# Designing a minibinder against bacterial MutS

The target is the bacterial DNA mismatch repair protein MutS.

Target sequence: MNDRDFEPANPPEEEESLSEPIELPLEDVLDLHAFSPKEVRDLVEDYLQQAYEAGFTQVRIIHGKGKGVQRAMVHAVLAKSPYVRAVETAPVDWGGWGATVVYLKGRGEEK

Starting binder sequence: NPEKKLRRRLLIALNDLQTKIRRAIRKNESRSPKDLYYEIKPIIDAFISRVRRLVKEAKEEEEEQ

The predicted pose of the binder on its target:
Amino acid sequence: MNDRDFEPANPPEEEESLSEPIELPLEDVLDLHAFSPKEVRDLVEDYLQQAYEAGFTQVRIIHGKGKGVQRAMVHAVLAKSPYVRAVETAPVDWGGWGATVVYLKGRGEEK
Amino acid sequence: NPEKKLRRRLLIALNDLQTKIRRAIRKNESRSPKDLYYEIKPIIDAFISRVRRLVKEAKEEEEEQ
Repeated sequence: MNDRDFEPANPPEEEESLSEPIELPLEDVLDLHAFSPKEVRDLVEDYLQQAYEAGFTQVRIIHGKGKGVQRAMVHAVLAKSPYVRAVETAPVDWGGWGATVVYLKGRGEEK
Repeated sequence: NPEKKLRRRLLIALNDLQTKIRRAIRKNESRSPKDLYYEIKPIIDAFISRVRRLVKEAKEEEEEQ
């Protein structure tokens, strides 16, 4: 495990402990089933920002089919997001109405 | 609010962990438990690294306020 206690003036000393793992990439899927509805809006906003900054052009958000409440919350966030280019319902094999495919703007396109 | 941001970022990190572990389990369904462990361990180590970074960033933001 990489210990980050040796920072700011950052030297290459982290390299001396190099057997430790680095972080793995963000996933291009956010599965909301395990999260409280109260958290959904803020989570989706933050996730979209991270995905945009990581250079993803497409992500998938899994919200479930249920009563449609979580889906509606997700779509409301997507409609207002500065990172979103387009939105579609996922193909059946990607979740159908239980998931949404989000196409993101290119990085630098807004900044 | 650094505490609220940290909480959100930890939840997103948990989603990544779950996604990666589910993929590893599905990929290794017919393999030995030892092989599955070696696939999962680096995923866990990377998650711990992310948690450490997120906590450090939250502390720095708090000190800047």

All structures here are predicted, and every verdict on binding is computed from the modelled interface rather than measured.

## Variant 1: N15A

N15A, in the binder's first helix, is predicted to be neutral. The asparagine hydrogen-bonds to the backbone of target strand residues V29 and D31 and rests against L30 and F35. Alanine keeps only the F35 contact. The binder shifts, with its R9 letting go of the target and its R8 finding target E45, so new contacts may offset the lost ones. The starting design stays.

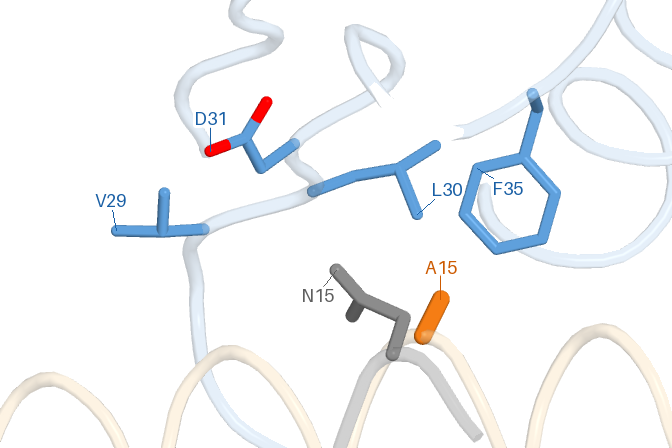
N15A beside target V29, L30, D31 and F35, with the old side chain in gray, the new one in orange and target residues in blue. These views use one predicted model apiece and draw its polar contacts as dashes; only those that persist from model to model count as bonds in the text.

## Variant 2: I12T/R23L/A46L

The predicted effect of I12T/R23L/A46L is strongly negative, and the model can no longer place the binder with confidence. In the starting design, I12 lies against target L43, D46 and Y47, R23 pairs with target E27, and A46, on the second helix, touches target E23 and L24. A more polar residue at 12, a lost charge at 23 or extra bulk at 46 could each be responsible.

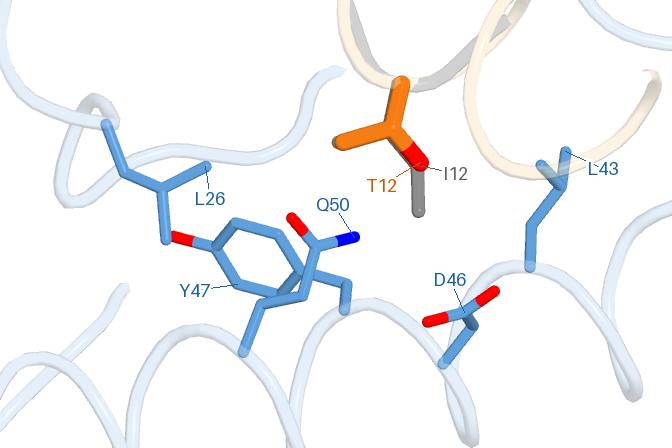
I12T with target L26, L43, D46, Y47 and Q50, the variant superimposed on the earlier design's pose.

## Variant 3: R7Y/S49T/R50V

R7Y/S49T/R50V is expected to be a weaker binder. The tyrosine gains a hydrogen bond to target E39, while position 49 goes from marginal contact to nothing steady. R50 had a salt bridge to target E23 and a hydrogen bond to the L24 backbone; valine can make neither and only grazes L24. That loss is a plausible cause, but the swaps come together and the pose also shifts.

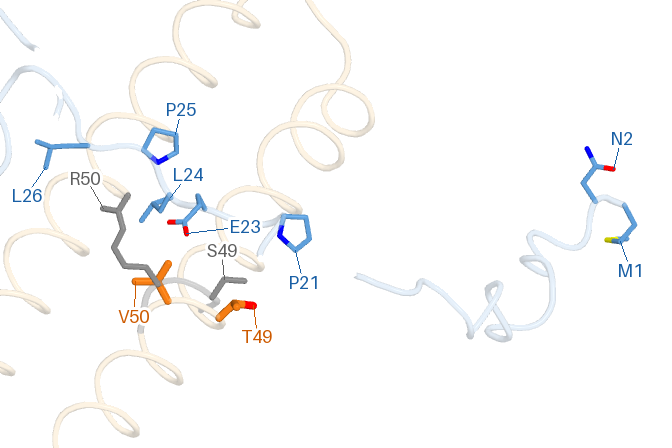
R50V and S49T near target P21, E23, L24, P25 and L26.

## Variant 4: I12L

I12L is predicted to be strongly deleterious, leaving no reliable bound arrangement. Leucine is as large and as hydrophobic as isoleucine, but it branches one carbon farther from the backbone. The surface formed by target L43, D46 and Y47 therefore seems to select for shape as well as for nonpolar character.

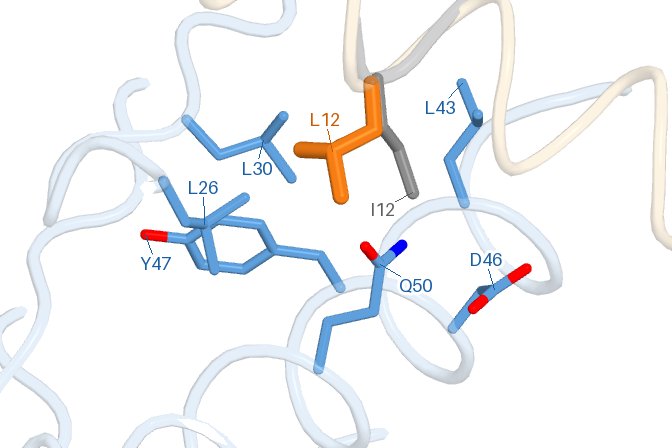
I12L among target L26, L30, L43, D46, Y47 and Q50, the variant overlaid on the earlier design's pose.

## Variant 5: K56R

For K56R, the predicted effect is negligible. Neither lysine nor arginine makes a lasting contact with the target from this part of the second helix, and the charge is unchanged. The swap is not kept.

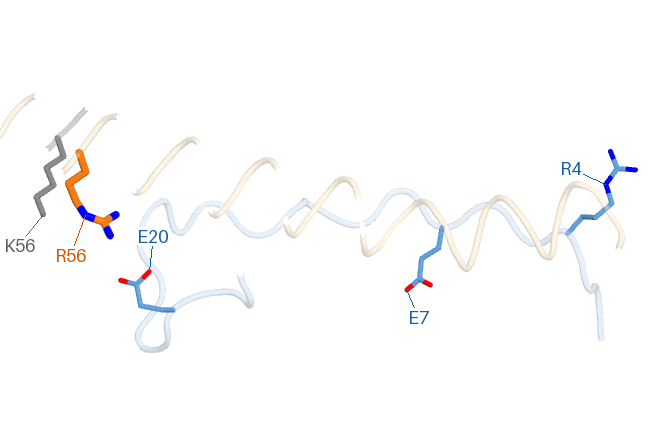
K56R, shown with target R4, E7 and E20.

## Variant 6: L11R

With L11R, the predicted effect is negative. The leucine sits against target F35 and L43, a hydrophobic patch where a charged group would be costly to bury. The binder adopts a different pose, in which the arginine pairs with target E27. The new salt bridge apparently does not make up for the original packing.

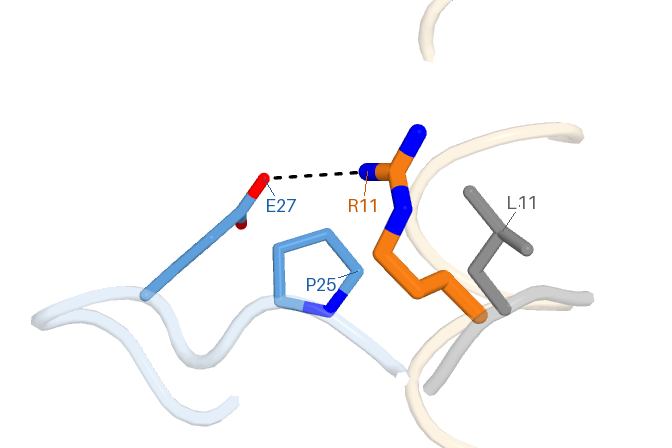
L11R with target P25 and E27, the old binder superimposed on the new pose.

## Variant 7: Q18R

Q18R is predicted to be beneficial. The glutamine, on the first helix, has no persistent partner, whereas the longer, positively charged arginine forms a salt bridge with target D31. Binder A46 also gains a backbone-to-backbone hydrogen bond with target L24, and binder F47 settles against that leucine, although R50 loses its salt bridge to target E23. The gain probably comes from engaging an unpaired acid at the edge of the site. This becomes the best design so far.

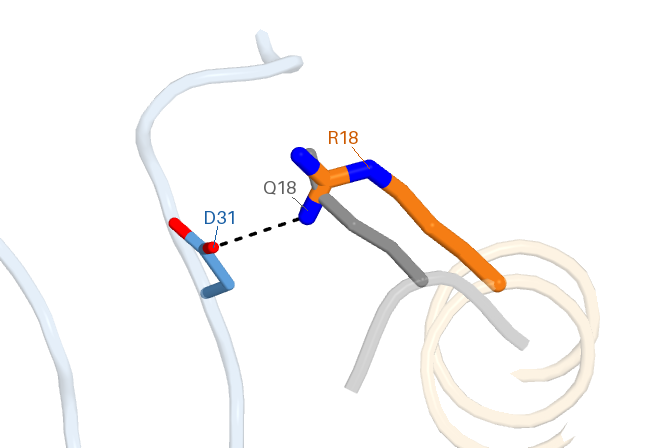
Q18R next to target D31.

## Variant 8: R53H

Added to the Q18R design, R53H is predicted to be neutral. R53 lies along target E23 and forms a salt bridge with it; the shorter, mostly uncharged histidine has no stable contact. Binder R50 also loses hydrogen bonds to the target backbone, while binder K20 gains one. The salt bridge seems dispensable, but the swap offers no advantage and R53 stays.

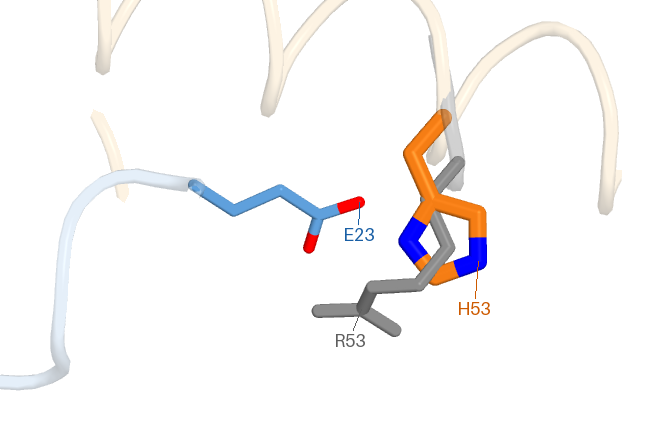
R53H next to target E23.

## Variant 9: D16E

D16E is expected to be a much weaker binder, with no convincing placement on the target. The aspartate fits against target loop residues L26 and E27 and hydrogen-bonds to the E27 backbone. Glutamate keeps the charge but adds a methylene, which probably pushes the carboxylate out of position. A bond to the main chain leaves little room for a change in length.

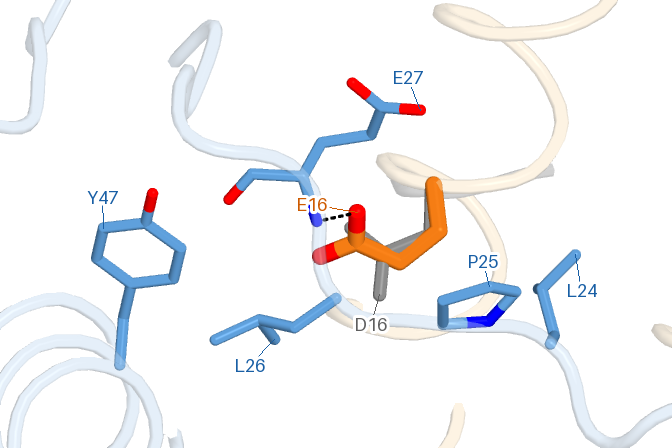
D16E beside target L24, P25, L26, E27 and Y47.

## Variant 10: S49A

S49A leaves predicted binding essentially unchanged. In the best design so far, this second-helix serine touches target E23, and alanine does the same. The hydroxyl appears to add little, and the swap is not adopted here.

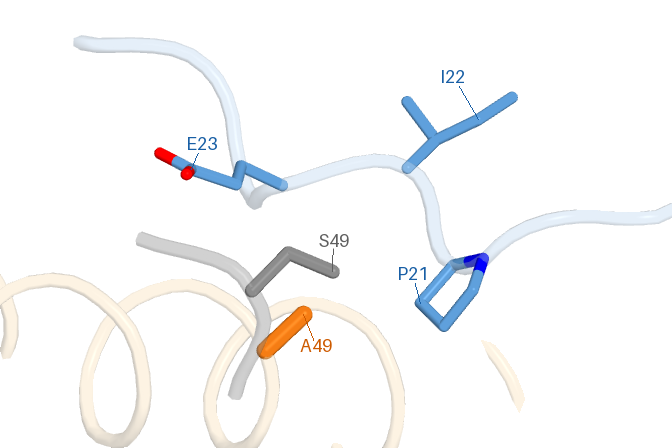
S49A beside target P21, I22 and E23.

## Variant 11: T19V/A46Q/S49A

The predicted effect of T19V/A46Q/S49A is positive. Valine replaces the threonine hydroxyl with a methyl group, keeping the contact with target E27 and adding V29. Glutamine at 46 retains the contacts with target E23 and L24, including the backbone hydrogen bond, and extends to I22. A49 still touches target E23.

Since S49A alone is predicted to be neutral, broader packing at 19 or 46 is the likelier source of the gain, though neither swap is tested alone. All three are carried forward with Q18R.

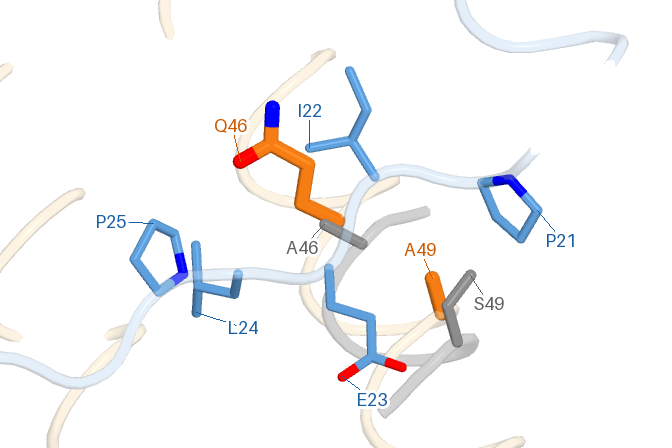
A46Q and S49A along target P21, I22, E23, L24 and P25.

## Variant 12: R7H

R7H is predicted to be neutral. In the best design so far, R7 reaches from the start of the first helix to form a salt bridge with target E39, and histidine gives this up without finding another partner. An ion pair at the rim competes with water, which may explain how little it matters. R7 is retained.

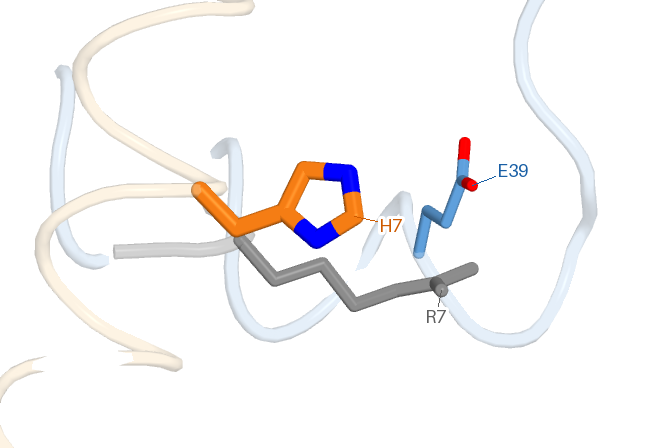
R7H next to target E39.

## Variant 13: I12V/N15M/D16S

I12V/N15M/D16S is predicted to be severely deleterious, and the binder's position becomes uncertain. Valine shortens the side chain facing target L43, D46 and Y47. Methionine cannot reproduce the asparagine's hydrogen bonds to the backbone of target V29 and D31, and serine removes the carboxylate facing target L26 and E27. Positions 12 and 16 have both been sensitive alone, but the blame cannot be divided here.

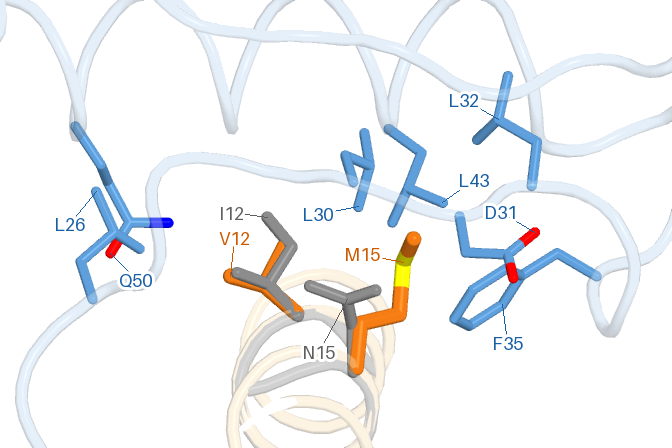
N15M and I12V with target L26, L30, D31, L32, F35, L43 and Q50, the variant placed on the earlier design's pose.

## Variant 14: K20A

K20A is expected to be a stronger binder. The lysine lies across target L24, P25 and E27 and forms a salt bridge with E27, while alanine merely brushes L24 and E27. Binder V19 also loses touch with target V29, and binder R50 loses a hydrogen bond to the target's P25 backbone. The contacts do not explain the gain. Alanine may favor the helix or relieve crowding, but that is conjecture. This is now the best design so far.

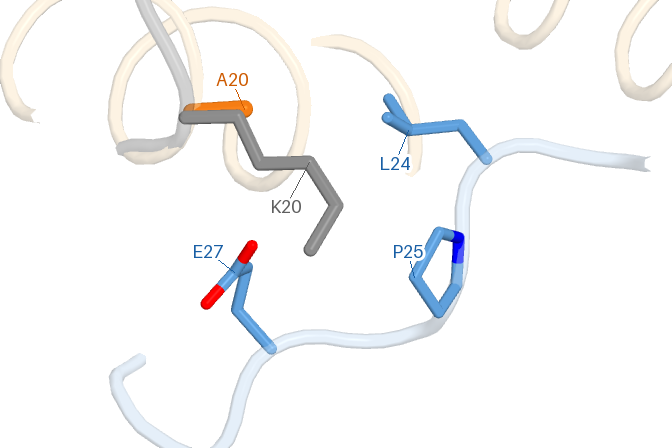
K20A facing target L24, P25 and E27.

## Variant 15: I12A

For I12A, the predicted effect is strongly negative. Where isoleucine meets target L43, D46 and Y47, alanine makes only glancing contact with L43 and Q50. Its neighbors loosen too: binder L11 leaves target L43, and binder R8 loses its salt bridge to target D46. Together with I12L, this suggests that the site needs both the volume and the branching of isoleucine.

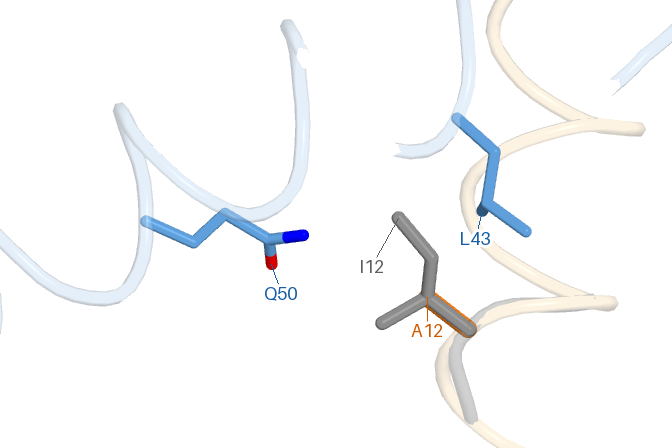
I12A with target L43 and Q50, the old binder overlaid on the new pose.

## Variant 16: R9H

R9H makes little predicted difference. The arginine, on the first helix, lies against target D46 and Q50 and pairs with D46, whereas histidine hardly reaches either. Binder R8, already paired with that aspartate, now packs against it as well and may cover the loss. R9 is kept.

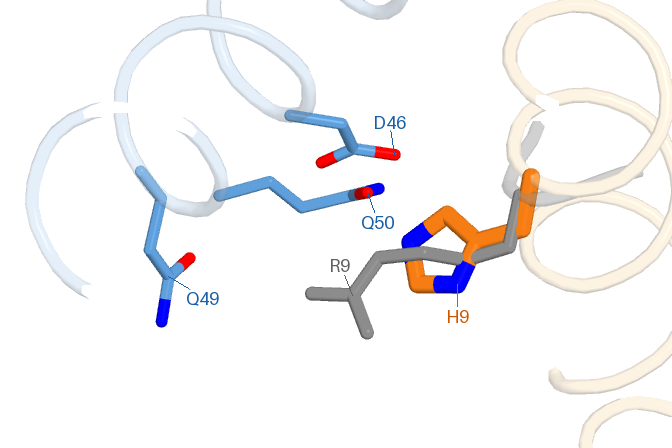
R9H near target D46, Q49 and Q50.

## What this target wants from a binder

The best design overall carries Q18R/T19V/K20A/A46Q/S49A. It has a confidently modelled interface and is expected to be a much stronger binder than the starting design.

Final binder sequence: NPEKKLRRRLLIALNDLRVAIRRAIRKNESRSPKDLYYEIKPIIDQFIARVRRLVKEAKEEEEEQ

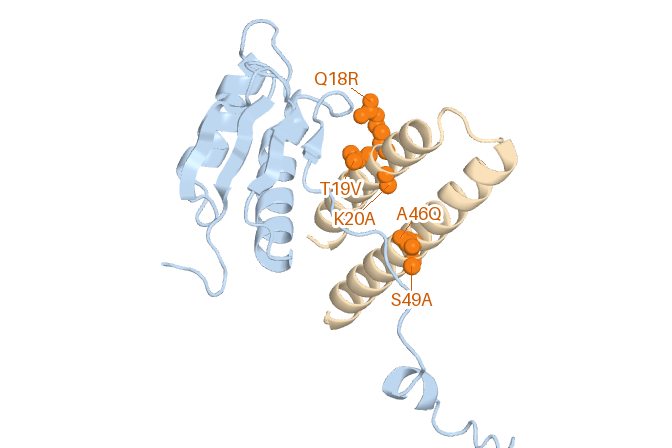
The final complex, with the target in pale blue, the binder in pale orange and the side chains changed from the start as orange spheres.

The predictions favor a precisely fitted core on the binder's first helix. They call for isoleucine at 12 against target L43, D46 and Y47, a hydrophobic residue such as leucine at 11 against target F35 and L43, and aspartate at 16 to meet the backbone of target E27. Even the conservative swaps I12L and D16E are predicted to be very costly, and a charge at 11 is best avoided. Binder N15 bonds to the target strand, but alanine is tolerated there.

Around this core, the models favor arginine at 18 to pair with target D31, and alanine over lysine at 20. The second helix lies along the target's I22 to L24 loop, with glutamine at 46, phenylalanine at 47, alanine at 49 and arginine at 50. Support for binder V19, Q46 and R50 comes only from combined swaps, and F47 is untested.

The site is acidic, but salt bridges are not equally valuable. Those made by binder R7, R9 and R53 can each be lost with little predicted effect, and removing K20 is predicted to help. The predictions favor preserving the shape of the core first, then adding charge selectively where an unpaired target acid is within reach.